The target is a Lar family restriction alleviation protein from Betaproteobacteria: MLNSRPYQSKPSTNDSEPQPCPKCGSKPEVTKAGSNRCWVQCSKFGKNGNCSAISQQGTTKKEAIVLWNKLK

The starting design is a 92-residue minibinder: SMLARALLRVMRRIERLIAAGQPERHVPMDPVARNAERFAEMSPRMIRRLLRRTRRVLRRLRRARRRMPGARKIDGWIRFLENIYGVLMEAL

Predicted starting complex, target first:
Amino acid sequence: MLNSRPYQSKPSTNDSEPQPCPKCGSKPEVTKAGSNRCWVQCSKFGKNGNCSAISQQGTTKKEAIVLWNKLK
Amino acid sequence: SMLARALLRVMRRIERLIAAGQPERHVPMDPVARNAERFAEMSPRMIRRLLRRTRRVLRRLRRARRRMPGARKIDGWIRFLENIYGVLMEAL
Repeated sequence: MLNSRPYQSKPSTNDSEPQPCPKCGSKPEVTKAGSNRCWVQCSKFGKNGNCSAISQQGTTKKEAIVLWNKLK
Repeated sequence: SMLARALLRVMRRIERLIAAGQPERHVPMDPVARNAERFAEMSPRMIRRLLRRTRRVLRRLRRARRRMPGARKIDGWIRFLENIYGVLMEAL
């Protein structure tokens, strides 16, 4: 039984909190590359556990999170 | 350069897997993803070499996606390499 607050999906427009991976439910990870390139990937992407979820890149962390939250 | 070698290893494994018809096999990409900001430290010659290889692998992946539409990892591999391509172009 869950003994913490219930998990709830966040609105897709929330730019400060990335949703759980829509493919497998694992935690998302923000990747920062270069000066103006960020994207979000599933914590299982490219690791044991083998998820394929990854967002397009944005120019800021906030933009990358918005792009990730649009994934279905 | 460790990062360049890591990216080349990822791309070689992808190429081998699609040639073998095994697009569901695991490709360890974390070392590249975690260090992607460091591509800006590379020489232009190395960046151009990586760009050429990345373009070729993307073309092969897009063809493989058409042949194997149920292979979910191909979409993820394409998106990852498209992101890396953008990083390389910016570093050039």

The site spans target strands carrying Ala33, Arg37, Trp39 and Gln41, and loops that include Phe45 to Asn50 and Ile54 to Gln57. The binder meets it with helices 2 and 4 and the loop before helix 2. Every structure and binding effect here is computed, not measured. Each mutant is compared with the parent, the best design so far.

On binder helix 4, Arg79 lies against target Ile54, Ser55 and Gln56 and hydrogen-bonds to the Ile54 backbone. Is R79E worth pursuing? Not for predicted binding, which is about unchanged, so the parent stays. Glu79 keeps the packing without the hydrogen bond, suggesting that neither that bond nor the positive charge is essential.

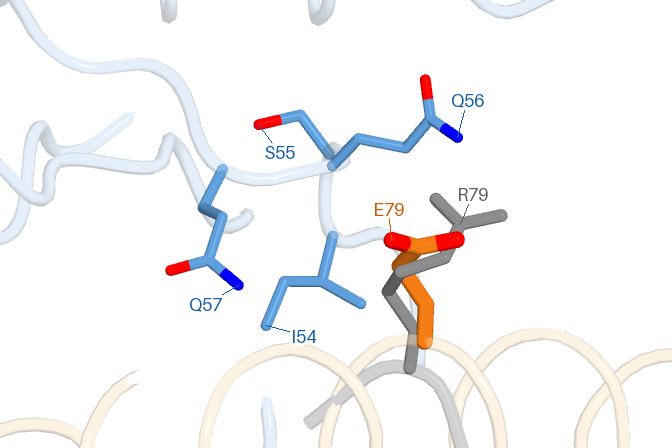
R79E, with the old side chain in gray, the new one in orange and target Ile54 to Gln57 in blue. Throughout, dashed lines are the polar contacts of just the one model drawn; the text follows the consensus of the predictions, so the two can differ.

The binder's Asn83 touches target Trp39 and hydrogen-bonds with Ser55 and Gln57, while the backbone of Gly86 bonds to target Arg37. Is binding enhanced by N83A/G86Q? No, it is predicted to diminish. The mutant has no reliable placement on the target, and either mutation could be responsible.

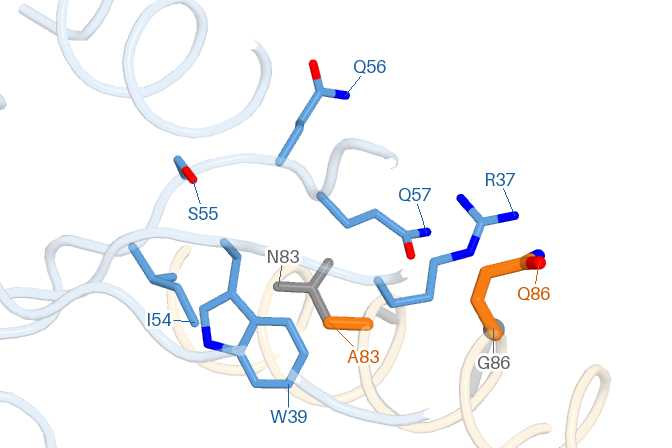
N83A/G86Q with target Arg37, Trp39 and Ile54 to Gln57.

Binder Lys73 rests against target Asn50 and hydrogen-bonds to it. Does K73N make the binder bind better? Yes, predicted binding goes up greatly, and this mutant becomes the parent. Asn73 only grazes target Asn50 and Ser52, but the backbone of binder Glu24 now bonds to Asn50, and binder Glu37 reaches target Lys32. Removing the long lysine may let the binder's loop settle against Asn50.

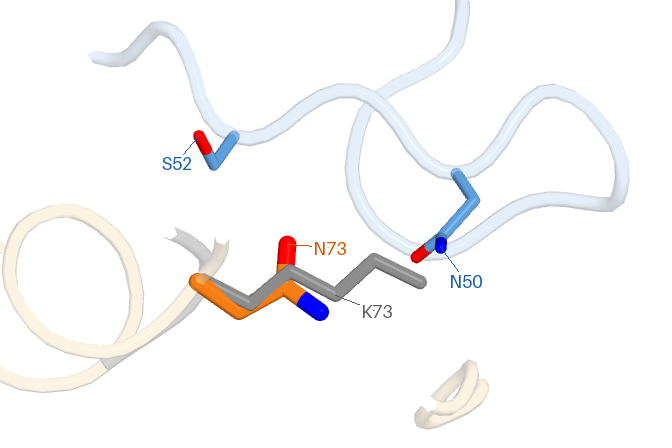
K73N with target Asn50 and Ser52.

In this parent, Asn83 sits against target Trp39 and Gln57 and bonds to the backbone of Ser55 and Gln57. True or false: N83L strengthens binding? False; modelled binding gets far weaker. No dependable pose emerges. Leucine is close to asparagine in size, but its side chain cannot hydrogen-bond, so it probably leaves the target's backbone groups without a partner.

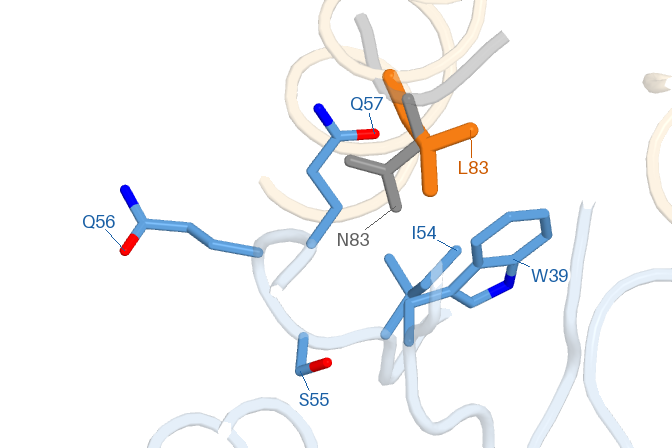
N83L with target Trp39 and Ile54 to Gln57.

Binder Phe80 contacts target Phe45 and Ile54, and binder Val87 contacts target Ala33, Arg37 and Trp39. Is there any benefit from F80N/V87D? None; the pair is a large predicted liability. The complex can no longer be modelled with confidence. Burying polar groups against this largely hydrophobic surface is probably costly, though the two effects cannot be separated.

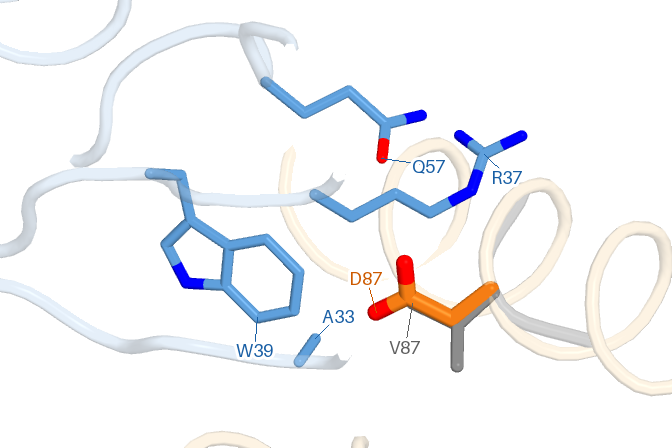
V87D, laid onto the parent's pose, with target Ala33, Arg37, Trp39 and Gln57.

On binder helix 2, Ala36 touches target Ala33. Is A36V worth pursuing? Not for binding, which is computed to stay about level. Valine reaches target Trp39 as well, but the added contact brings no evident gain, and alanine stays.

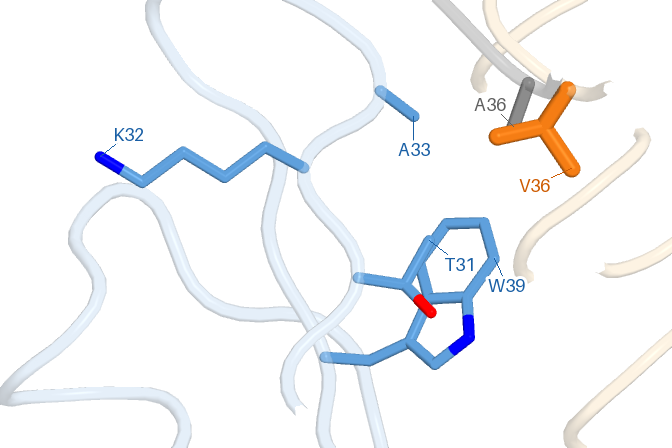
A36V with target Ala33 and Trp39.

Binder Met11, on helix 1, has no lasting contact with the target, while Asp30 forms a salt bridge with target Lys47 and lies near target Glu29. Does M11L/D30N enhance binding? No, the prediction is essentially unaltered, and neither mutation is kept. Leu11 remains out of steady contact, and Asn30 still leans on Lys47. Losing the attraction to Lys47 may be offset by losing the repulsion from Glu29.

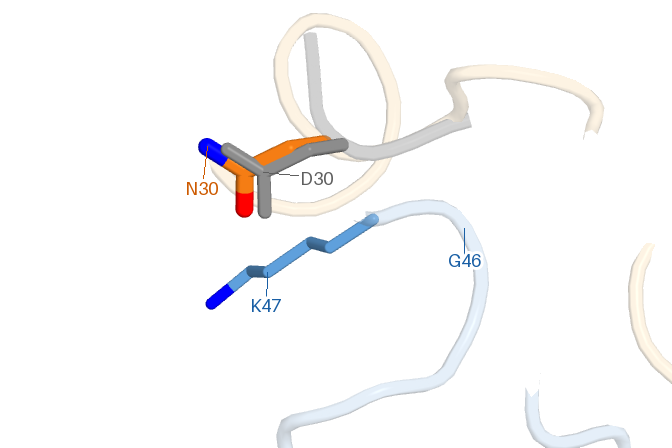
D30N with target Gly46 and Lys47.

The binder's own Ala33 just brushes target Thr31 and Gln41, and its Asn83 bonds to the target backbone beside Trp39. Does A33N/N83R make for better binding? No, it is predicted to bind far worse. Its position on the target is uncertain. Arginine may be too long for the space that asparagine fills, although the mutation at 33 could contribute.

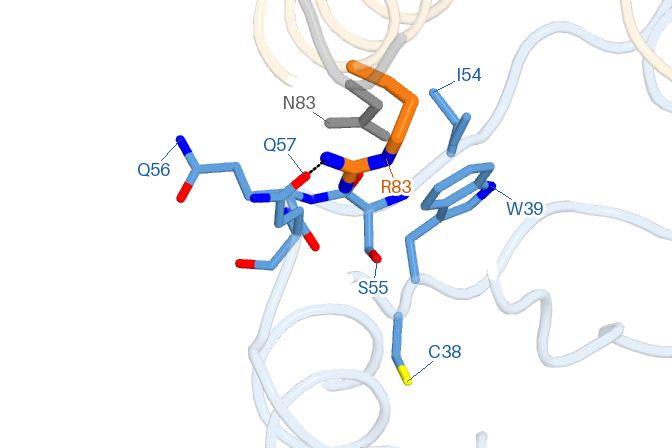
N83R with target Trp39 and Ile54 to Gln57.

Pro28, in the binder's loop, makes only glancing contact with target Gly46. True or false: P28N strengthens binding? False; predicted binding gets weaker. Asn28 touches Gly46 just as lightly, but binder His26 loses its hold on target Gly46 and Lys47. Proline restricts the backbone, so it probably helps by shaping the loop that presents His26.

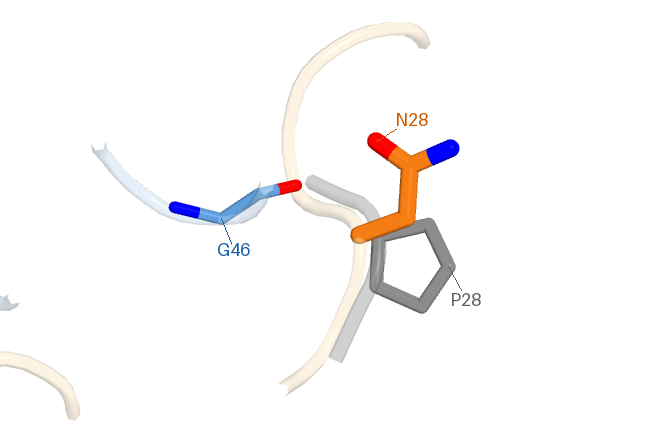
P28N with target Gly46.

Binder Ala36 still faces target Ala33. Is there any benefit from the bulkier A36I? No benefit and no harm are predicted, so the parent stands. Isoleucine adds contact with target Trp39, while binder Glu37 loses target Lys32. As with valine, extra bulk seems tolerated but unrewarded.

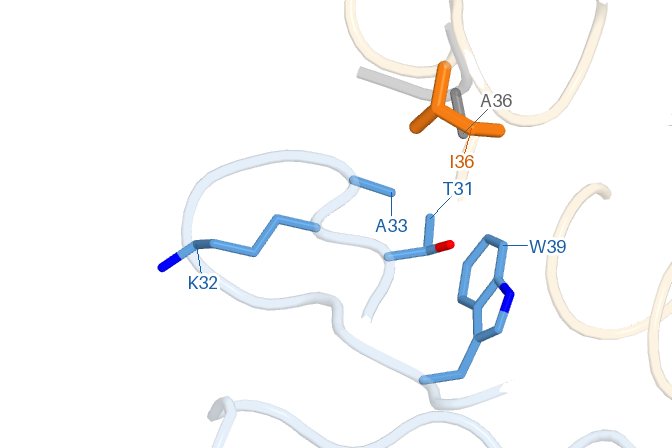
A36I with target Lys32, Ala33 and Trp39.

Binder Arg72 bonds through its backbone to target Ser52, and Arg79 lies along target Ile54 to Gln56. Is R72E/R79T worth pursuing? Yes, it is predicted to bind better, and both mutations enter the parent. Glu72 forms a salt bridge with target Lys23, while Thr79 keeps contact with Ile54 and Gln56. The new charge pair is a plausible cause, though this mutant alone cannot assign the credit.

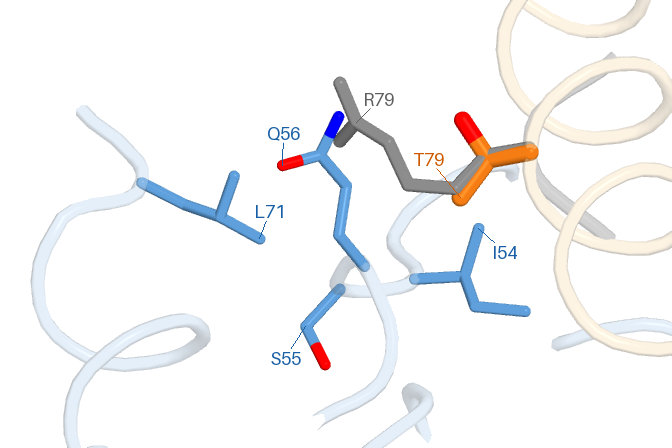
R79T with target Ile54, Ser55 and Gln56.

Binder Met29 lies over target Phe45 and Gly46, with a backbone-to-backbone hydrogen bond to Gly46. Is binding enhanced by M29F? No, it is essentially unaltered in the prediction, and methionine stays. Phe29 covers the same residues without that bond, so an aromatic ring appears to offer no net advantage.

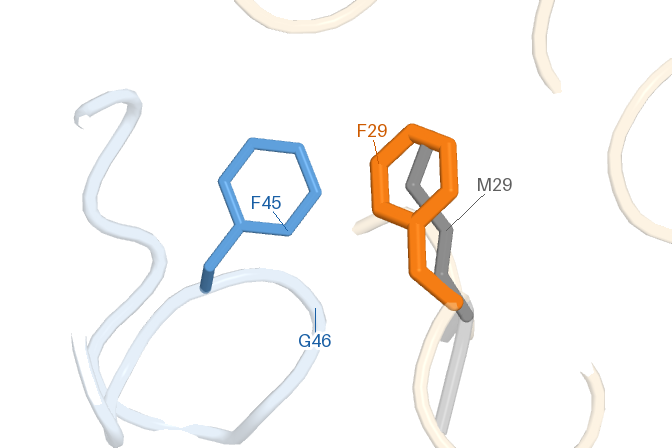
M29F with target Phe45 and Gly46.

Binder His26 touches target Gly46, Lys47 and Asn50 and bonds to the Lys47 backbone, while Asn83 bonds to the backbone of target Ser55 and Gln57. Does H26Y/N83E improve binding? No, computed binding is far worse. Tyr26 bonds to the Gly46 backbone instead, and Glu83 stays against target Trp39 but loses asparagine's bonds to the target backbone. Binder Ala36 and Thr79 also lose contacts. A charged glutamate side chain cannot donate hydrogen bonds, which may explain the drop, though tyrosine may share the blame.

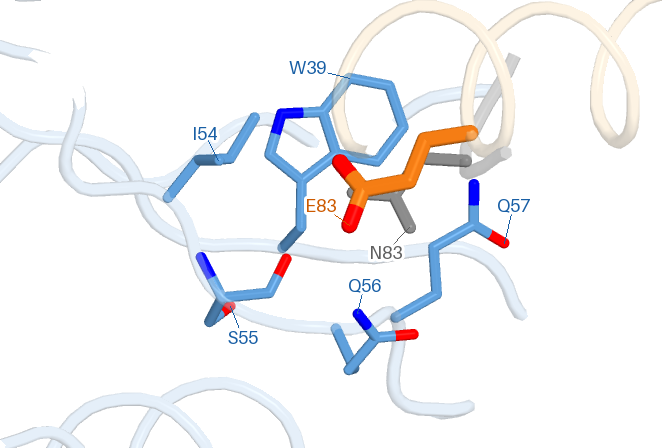
N83E with target Trp39 and Ile54 to Gln57.

Binder Glu72 pairs with target Lys23. True or false: E72A strengthens binding? False; binding is expected to weaken. Ala72 merely skims target Ser52, the salt bridge is gone, and binder Ile84 loses target Trp39. This supports the idea that the charge pair contributes.

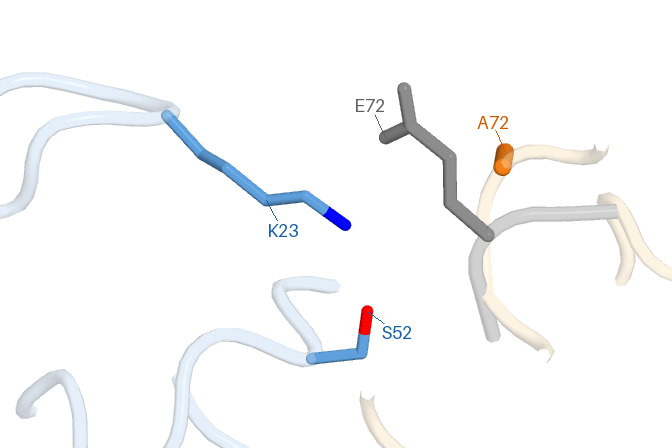
E72A with target Lys23 and Ser52.

On helix 2, binder Ala33 scarcely reaches target Thr31 and Gln41, while binder Glu37 rests on target Lys32 and Ala33. Is there any benefit from A33I/E37N? Yes, a predicted benefit, and this mutant becomes the parent. Ile33 packs against target Gln41 and Phe45, Asn37 keeps only light contact, and binder Glu90 gains a bond to the backbone of target Asn36. Isoleucine plausibly fills space that alanine leaves empty, but neither mutation is tested alone.

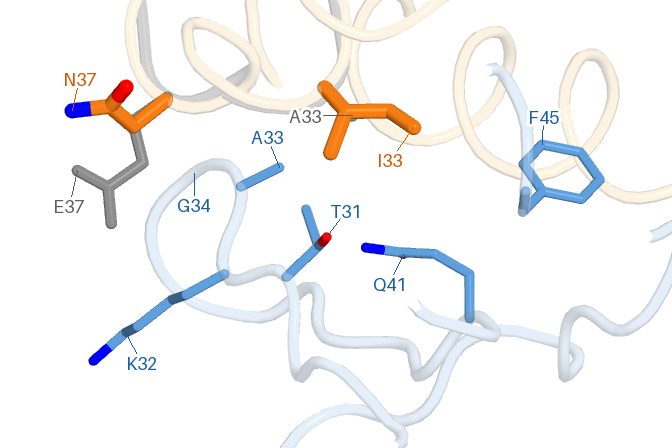
A33I/E37N with target Thr31 to Gly34, Gln41 and Phe45.

Binder Met29 covers target Phe45 and Gly46, and binder Ala36 meets target Ala33. Is M29A/A36V worth pursuing? Not for predicted binding, which stays about the same, so neither is kept. Ala29 retains the Phe45 contact and the backbone bond to Gly46, and Val36 still touches target Ala33. New hydrogen bonds from binder Asp30 and Asn37 may balance packing lost along helix 4.

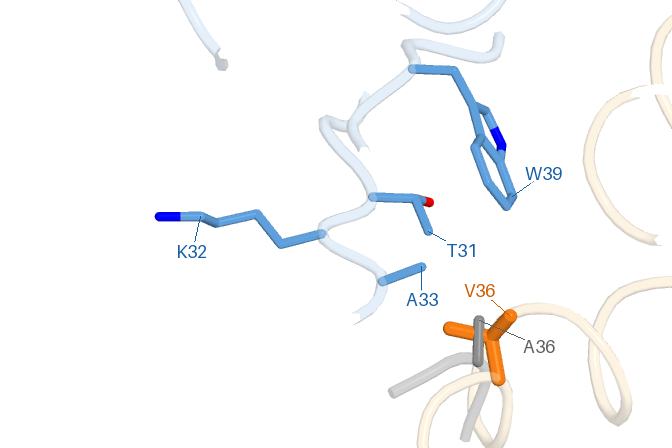
A36V with target Thr31 to Ala33 and Trp39.

The best design overall carries A33I/E37N/R72E/K73N/R79T, has a confidently modelled interface and is predicted to bind far better than the start: SMLARALLRVMRRIERLIAAGQPERHVPMDPVIRNANRFAEMSPRMIRRLLRRTRRVLRRLRRARRRMPGAENIDGWITFLENIYGVLMEAL

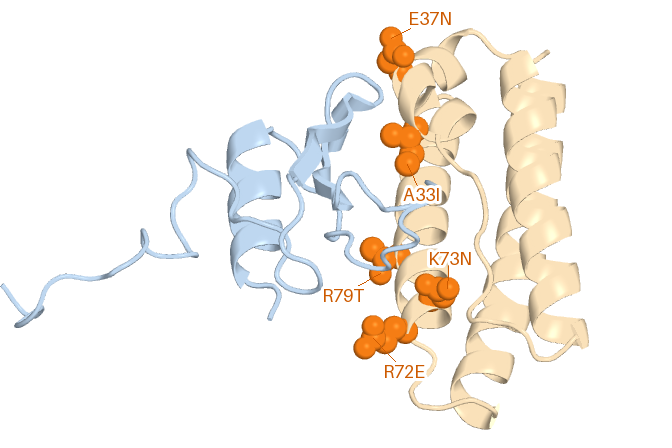
The final complex, with the target in pale blue, the binder in pale orange and side chains that differ from the start as orange spheres.

What, then, does this target want from a binder? On helix 4, the predictions favor asparagine at 83, bonding to the target backbone, flanked by hydrophobic Phe80, Ile84 and Val87 over target Phe45, Ile54 and Trp39. They favor glutamate at 72 facing target Lys23, and asparagine over lysine at 73. Binder Glu90 pairs with target Arg37, though it is never varied. In the binder's loop they favor Pro28, apparently to position His26, and on helix 2, Ile33 together with Asn37. Binder positions 29, 30, 36 and 79 look more forgiving. The predictions argue against replacing Asn83 or Pro28, removing the charge of Glu72, or making positions 80 and 87 polar together.